A nanobody against Citrobacter fumarase D

Target, fumarase D from Citrobacter: MSLQDEVRAYEIYAEMCQIVGDAVFGMVAAGHETKKVAIADVLRTEILRKDKWDERQIQMMELAVKLLEE

Starting nanobody, numbered sequentially along the chain: QVQLQESGGGLVQAGGSLRLSCAASGRTSDIVTMGWFRQAPGKEREFVAAIWWRVGVTYDADSVKGRFAISRDNAKNTVYLQMNSLKPEDTAVYYCAADTGPILGFRPKNYDYWGQGTQVTVSS

The two are predicted to dock like this:
């Protein structure tokens, strides 16, 4: 794996983590439980909002759902 | 349904200060994030600041960092934008926005609820 490939992989991971972190903190702020099923459900709802989020943000949410539901 | 009403705009000289208010009403318990955007003539609406409504964590755009501060008053369902060291380029209509989803947004399309805006004019 090239150095450039490692940087790209880390950037994708960091972006996905930021989206999940935002969702978790937003859920905590709203007084919701934060079990992995609940986080995945929130992200699934947000994925439907193509009018709110860019394609890359949607892609990161989709990746996060896959990891949360393993 | 959430309703937002801005107030506190006006004319101010460069270097001056102004405090904007945004009162939220309706289903305010559903609010997760609130923010301020601004739109100068001929430009697109741009992010100024955001706050996690219940916990008070804030984010500021680089262009206003150190000069503007978003804050909240939980008892009044109100968010504020304190604007200091104002410059003519801060002249814009300022909009309050709110969202009920848990992901913090920095783009206008990320927010479902909007006020009507309040004009801020900074003269040189």
């Amino acid at each position: 794996m090239s150095l450039q490939d490692e940087v790209r992989a880390y950037e994708i991971y960091a972006e996905m983590c930021q989206i999940v972190g935002d969702a978790v903190f937003g859920m905590v702020a709203a007084g919701h439980e934060t079990k992995k099923v609940a986080i995945a459900d929130v992200l699934r709802t947000e994925i439907l909002r193509k009018d709110k989020w860019d394609e890359r943000q949607i892609q990161m949410m989709e990746l996060a759902v896959k990891l949360l539901e393993e | 349904q959430v309703q937002l009403q801005e107030s506190g705009g006006g004319l101010v000289q460069a270097g001056g200060s102004l405090r904007l208010s945004c009162a939220a009403s309706g289903r305010t318990s559903d609010i997760v994030t609130m923010g301020w955007f601004r739109q100068a003539p001929g430009k697109e609406r741009e992010f100024v600041a955001a706050i996690w409504w219940r916990v008070g964590v804030t984010y500021d755009a680089d262009s206003v960092k150190g000069r503007f501060a978003i804050s909240r008053d939980n008892a009044k369902n109100t968010v504020y934008l304190q604007m200091n060291s104002l410059k003519p380029e801060d002249t814009a209509v300022y909009y309050c926005a709110a969202d009920t989803g848990p992901i913090l947004g920095f783009r206008p399309k990320n927010y479902d609820y909007w006020g009507q805006g309040t004009q801020v004019t900074v003269s040189s």

Every structure and binding outcome described here was computed, and none was measured.

The first mutant changed Ile103 to Val in the nanobody's CDR3 loop, where isoleucine lay against the target's Ala23, Glu46, Trp53 and Met61. In the prediction it looked like a step backward from the starting sequence, which remained the working design. No reliable binding arrangement emerged, perhaps because the loop, in this form, needed isoleucine's extra reach.

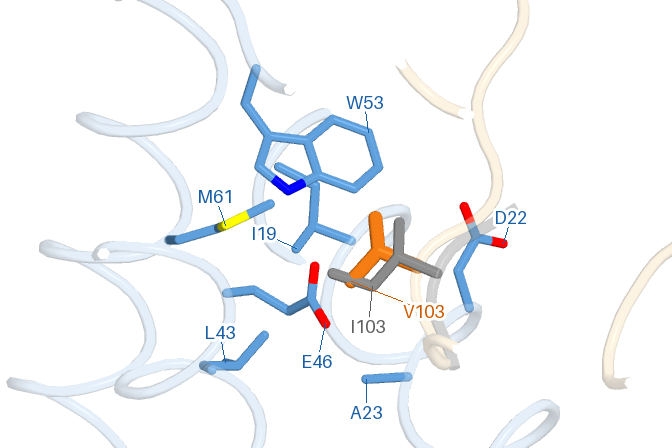
Ile103 to Val near the target's Ala23, Glu46, Trp53 and Met61, with the old side chain gray, the new one orange and target residues blue. These views use one predicted model apiece and draw its polar contacts as dashes; the text follows the consensus of the predictions, so the two can differ.

Asn110 in CDR3 hydrogen-bonded to the backbone of the target's Lys52 and touched Trp53. Changing Asn110 to Gln gave a weaker predicted binder, with an uncertain placement, and was not kept. The longer side chain may have carried the amide past its backbone partner.

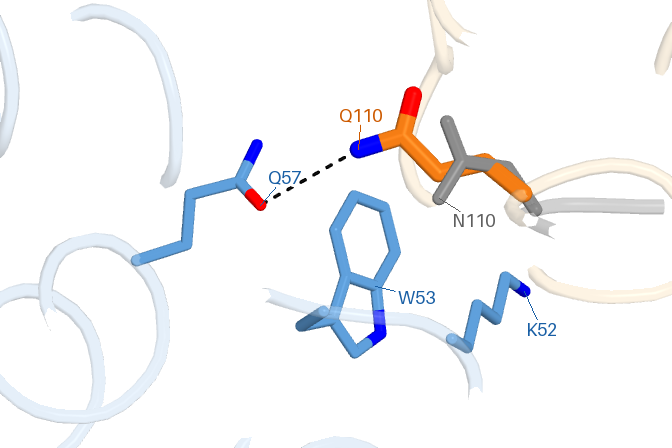
Asn110 to Gln, with the target's Lys52, Trp53 and Gln57.

Gly101 in CDR3 only grazed the target's Glu46. With Gly101 to Ala, the nanobody was predicted to hold the target less firmly, and glycine stayed. The complex was poorly defined, and so faint an original contact did not explain the loss.

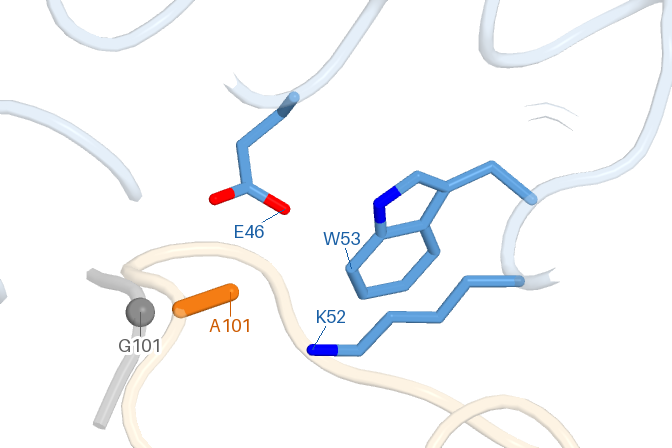
Gly101 to Ala, with the target's Glu46, Lys52 and Trp53.

Ile103 to Met put a flexible, unbranched chain in place of the one contacting the target's Ala23, Glu46, Trp53 and Met61. It was computed to be unfavorable for binding and was dropped. No dependable structure resulted; the site may prefer a compact, branched side chain.

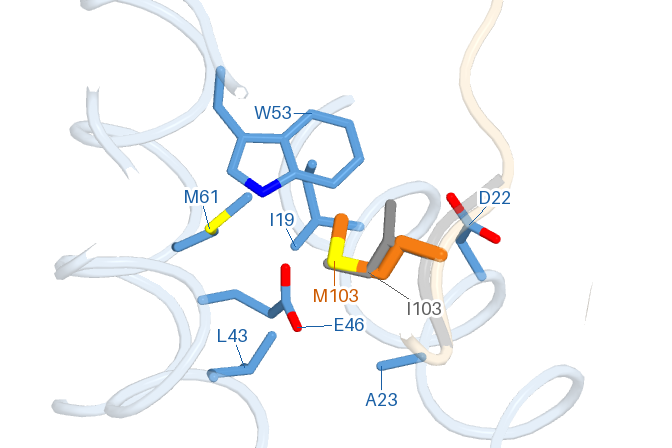
Ile103 to Met, with the target's Ala23, Glu46, Trp53 and Met61.

Asp99 in CDR3 formed a salt bridge with the target's Lys52. After Asp99 to Trp, the nanobody ended up binding worse in the model, with no settled position, so aspartate remained. A bulky neutral ring cannot supply the charge that lysine had paired with, a likely reason for the loss.

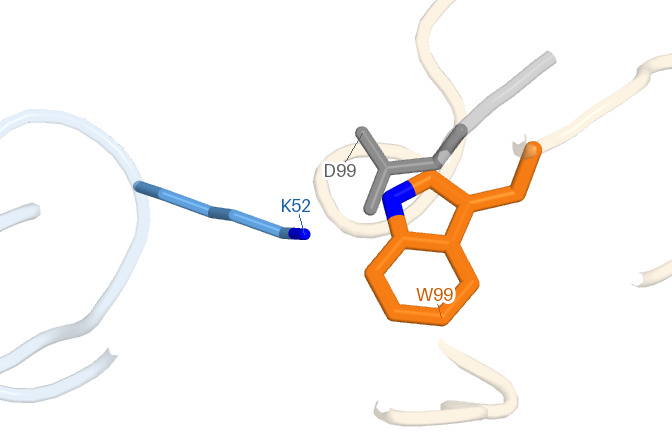
Asp99 to Trp, with the target's Lys52.

The next mutant combined Arg54 to Phe in CDR2 with Asp99 to Glu, Arg107 to Tyr and Asn110 to Gln in CDR3. Arg54 had lain against the target's Ala29 and Ala30 and hydrogen-bonded to their backbone. Asp99 and Asn110 had engaged the target's Lys52, and Arg107 had paired with its Asp54. The set worsened predicted binding and was discarded. The complex could not be modelled with confidence, possibly because several polar links were disturbed at once, but no single mutation could be blamed.

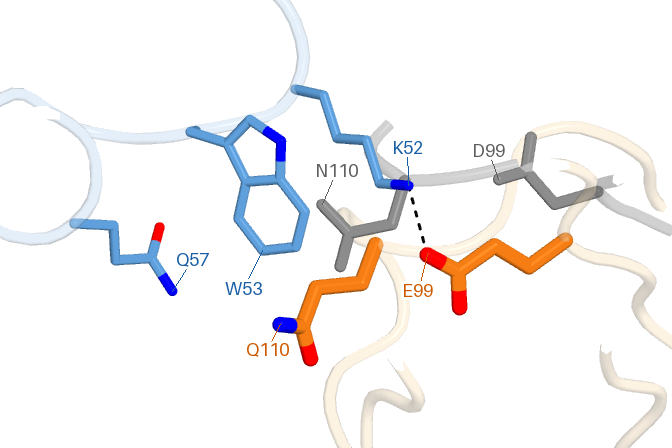
Asn110 to Gln and Asp99 to Glu, with the target's Lys52, Trp53 and Gln57.

Another combination joined Trp52 to Arg in CDR2 with Gly101 to Ala, Pro102 to Phe and Asn110 to Gln in CDR3. Trp52 had covered the target's Asp22, Phe25 and Gly26, and Pro102 had met Ala23, Gly26 and Val42. Gly101 had brushed Glu46, while Asn110 had engaged Lys52 and Trp53. This mutant looked like a large improvement in predicted binding and became the working design.

Arg52 now hydrogen-bonded to the backbone of the target's Asp22, and Ala101 rested on Trp53. Phe102 kept proline's partners and extended to Met27, Ala30 and His32, while Gln110 lay along Lys52 and Trp53 and hydrogen-bonded to Gln57. Elsewhere, the nanobody's Ile103 gained contact with Ile19 and its Leu104 with Asp22, whereas its Val32 and Val55 eased away from Gly26 and Ala29. Broader nonpolar burial plausibly helped, though the credit belonged to the set. Ala101 and Gln110 had each been unfavorable alone, so their effects seemed to depend on their neighbors.

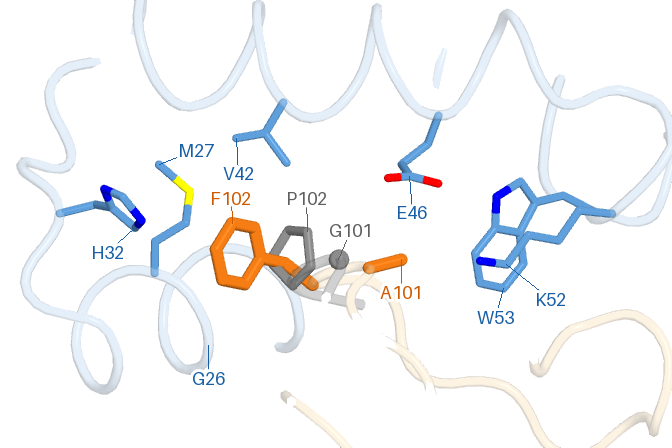
Pro102 to Phe and Gly101 to Ala, with the target's Gly26, Met27, His32, Val42 and Trp53.

Lys109 in CDR3 touched the target's Lys52 and formed a salt bridge with Asp54. Lys109 to Arg gave predicted binding comparable to that of the working design, which stayed unchanged. Arginine kept the Lys52 contact but lost the bridge, which may have mattered little because the nanobody's Arg107 also paired with Asp54.

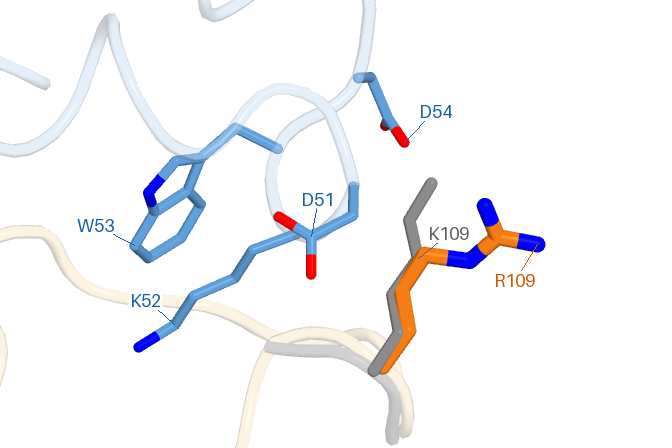
Lys109 to Arg, with the target's Lys52 and Asp54.

Phe102 occupied a patch formed by the target's Ala23, Gly26, Met27, Ala30, His32 and Val42. With Phe102 to Arg, the nanobody was expected to hold the target far less firmly, and the ring was retained. No credible complex appeared, consistent with the cost of burying a charge on a largely nonpolar surface.

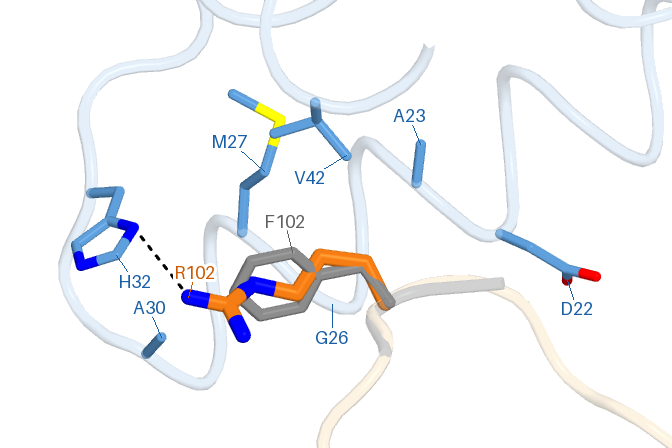
Phe102 to Arg, with the target's Ala23, Gly26, Met27, Ala30, His32 and Val42.

Phe102 to Tyr added a hydroxyl to the ring on that same patch. It was predicted to be unfavorable and was not adopted. Tyrosine kept the ring's contacts and hydrogen-bonded to the target's His32, but the nanobody's Ile103 lost touch with Glu46 and its Leu104 with Asp22. Accommodating the hydroxyl may have shifted the loop, costing more than the new bond returned.

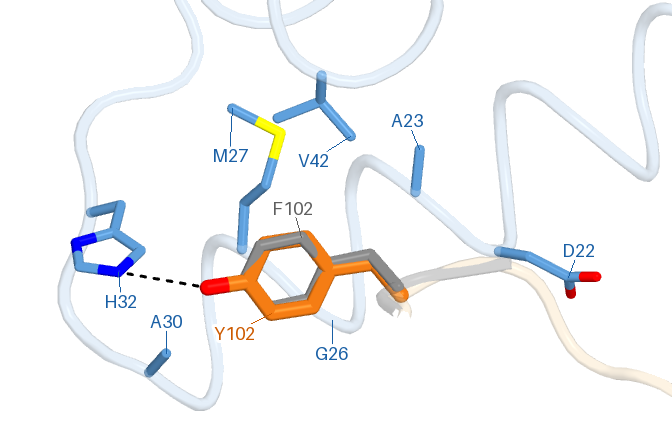
Phe102 to Tyr, with the target's Asp22, Met27, His32 and Val42.

Phe102 to Ile replaced the ring between the target's Met27, Val42 and their neighbors with a branched aliphatic group. The nanobody ended up with far worse modelled binding, so phenylalanine stayed. Its placement was unresolved, suggesting that nonpolar character without the ring's breadth was insufficient.

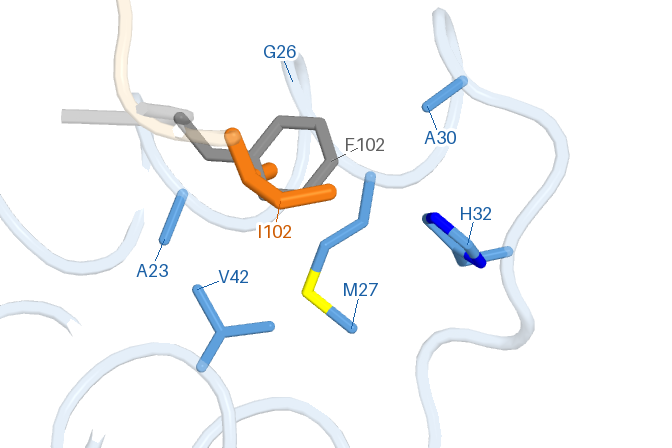
Phe102 to Ile, with the target's Gly26, Met27, His32 and Val42.

Ile103 to Val was then tried in the current working design, where isoleucine touched the target's Ile19, Ala23, Glu46, Trp53 and Met61. The mutation improved predicted binding and was carried forward. Valine retained Glu46, Trp53 and Met61 while giving up Ile19 and Ala23, so the contacts alone did not explain the gain. Beside the large Phe102, a smaller residue may have let the loop seat more comfortably, unlike in the starting design.

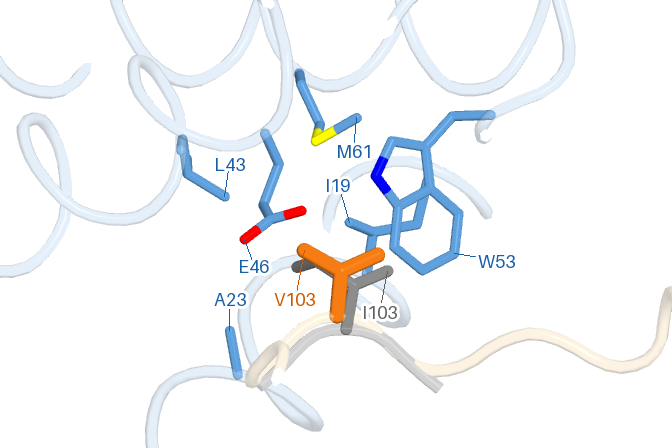
Ile103 to Val, with the target's Ile19, Ala23, Glu46, Trp53 and Met61.

Val55 in CDR2 scarcely reached the target's Phe25 and Ala29. The Val55 to Leu mutant looked like an improvement in the calculation and became the working design. Leucine rested against both residues, its extra length probably closing a gap over this nonpolar stretch of helix.

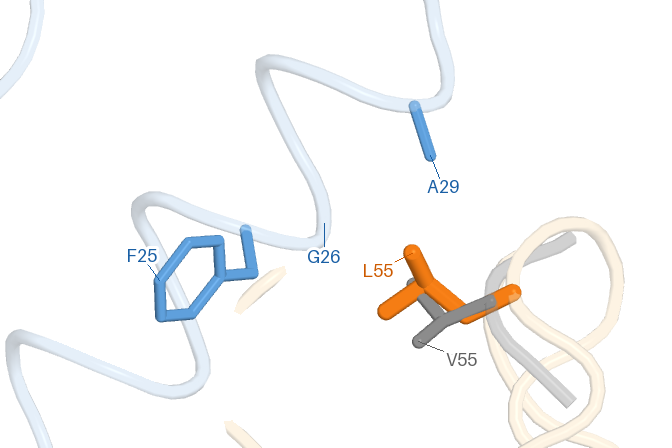
Val55 to Leu, with the target's Phe25, Gly26 and Ala29.

Arg52 to His, Val103 to Thr, Leu104 to Phe and Arg107 to Met were made together. Arg52 had bonded to the backbone of the target's Asp22, and Leu104 had leaned on that residue. Val103 had met Glu46, Trp53 and Met61, and Arg107 had paired with Asp54. The result was a far weaker predicted binder, lacking a trustworthy structure, and was set aside. Removing a salt bridge while altering the packing could account for this, but the individual effects were inseparable.

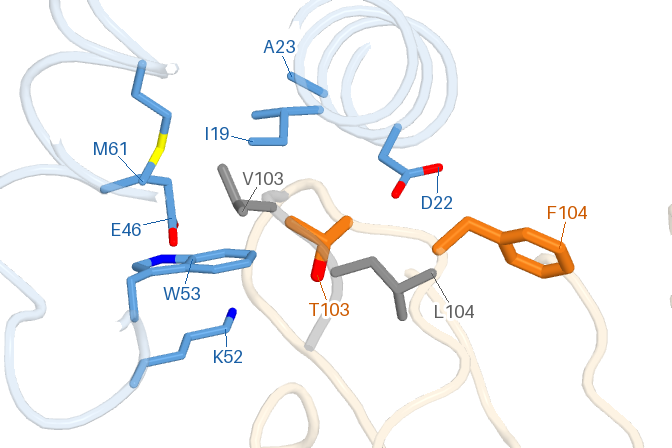
Val103 to Thr and Leu104 to Phe, with the target's Asp22, Glu46, Trp53 and Met61.

Leu104 in CDR3 lay against the target's Asp22. With Leu104 to Gly, the modelled hold on the target was far less firm, and leucine was kept. The binding arrangement became uncertain; glycine may have both removed a contact and loosened the loop that presented Phe102 and Val103.

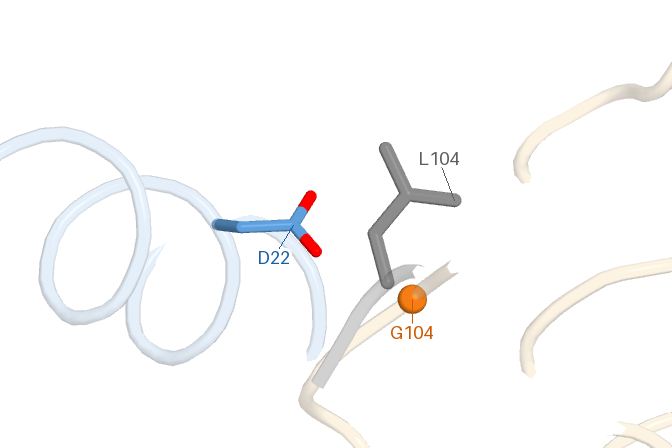
Leu104 to Gly, with the target's Asp22.

Ala101 to Gly removed the methyl group resting on the target's Trp53 and restored the starting residue. It was computed to be highly unfavorable, with no well-defined complex, so alanine remained. This isolated Ala101 as important in the remodelled loop, probably through packing or backbone restraint, although it had not helped the original one.

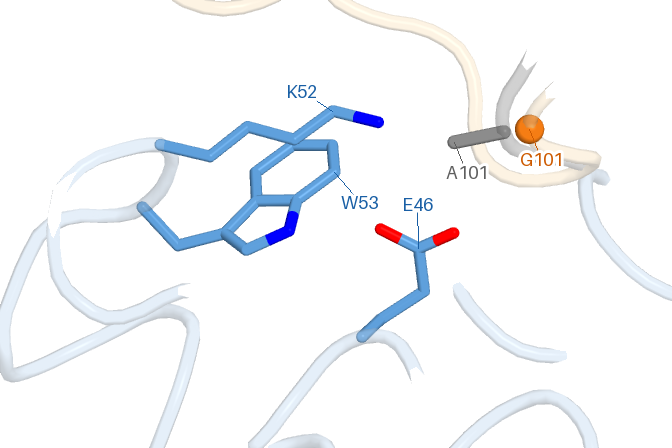
Ala101 to Gly, with the target's Glu46, Lys52 and Trp53.

Phe102 to Leu offered another aliphatic shape to the target patch around Gly26, Met27, His32 and Val42. The nanobody ended up binding far worse in the prediction, and the mutation was dropped. As with isoleucine, no clear placement emerged, again pointing to a need for a flat aromatic ring.

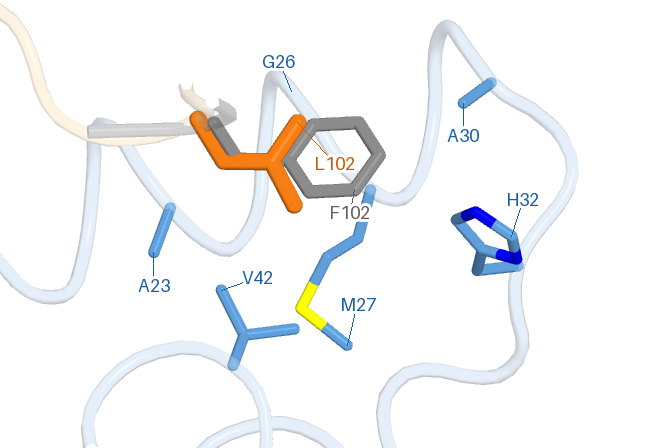
Phe102 to Leu, with the target's Gly26, Met27, His32 and Val42.

Val103 to Gln put a longer, polar side chain where valine met the target's Glu46, Trp53 and Met61. It greatly worsened predicted binding and was not kept. The complex was again indeterminate; a flexible amide probably suited the tryptophan and methionine less well than a compact hydrocarbon did.

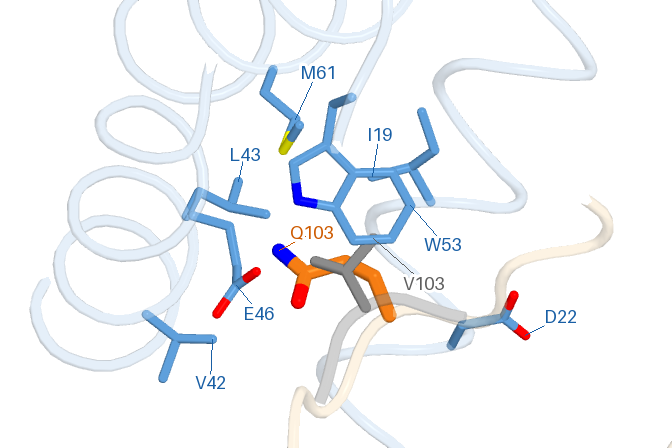
Val103 to Gln, with the target's Glu46, Trp53 and Met61.

The best design overall carried Trp52 to Arg, Val55 to Leu, Gly101 to Ala, Pro102 to Phe, Ile103 to Val and Asn110 to Gln. It had a confidently modelled interface and was predicted to bind far better than the start.

Final nanobody: QVQLQESGGGLVQAGGSLRLSCAASGRTSDIVTMGWFRQAPGKEREFVAAIRWRLGVTYDADSVKGRFAISRDNAKNTVYLQMNSLKPEDTAVYYCAADTAFVLGFRPKQYDYWGQGTQVTVSS

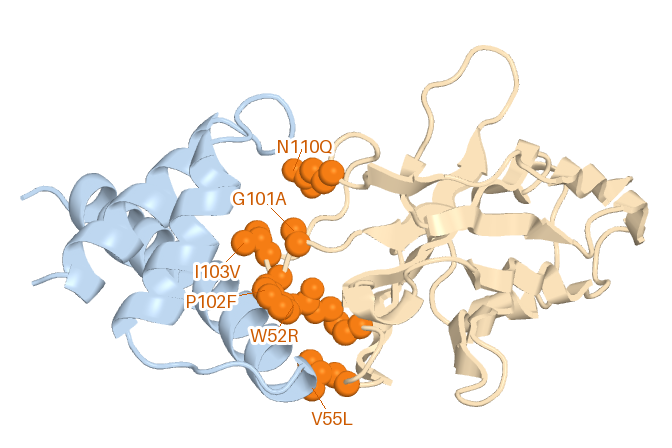
The final complex, with the target pale blue, the nanobody pale orange and the side chains that differ from the start as orange spheres.

The predictions favored a nonpolar core in CDR3. This meant phenylalanine at 102 on the target's patch around Met27 and Val42, alanine at 101 against Trp53, valine at 103 by Trp53 and Met61, and leucine at 104 against Asp22. In CDR2, they favored leucine at 55 over the target's Phe25 and Ala29.

Polar residues surrounded this core in the preferred model. The nanobody's Asp99 and Asp112 paired with the target's Lys52, Asp112 also with Arg49, and Arg107 and Lys109 with Asp54, although arginine served about as well at 109. The nanobody's Arg52 and Gln110 supplied hydrogen bonds to the Asp22 backbone and Gln57, but their separate value was not established.

The predictions disfavored charge, a hydroxyl or an aliphatic substitute at 102, a long flexible chain at 103, tryptophan at 99, and glycine at 101 or 104 in the remodelled loop. They also favored judging these residues together, since Ala101, Val103 and Gln110 all belonged to the best design, yet each had lowered predicted binding when placed alone in the starting nanobody.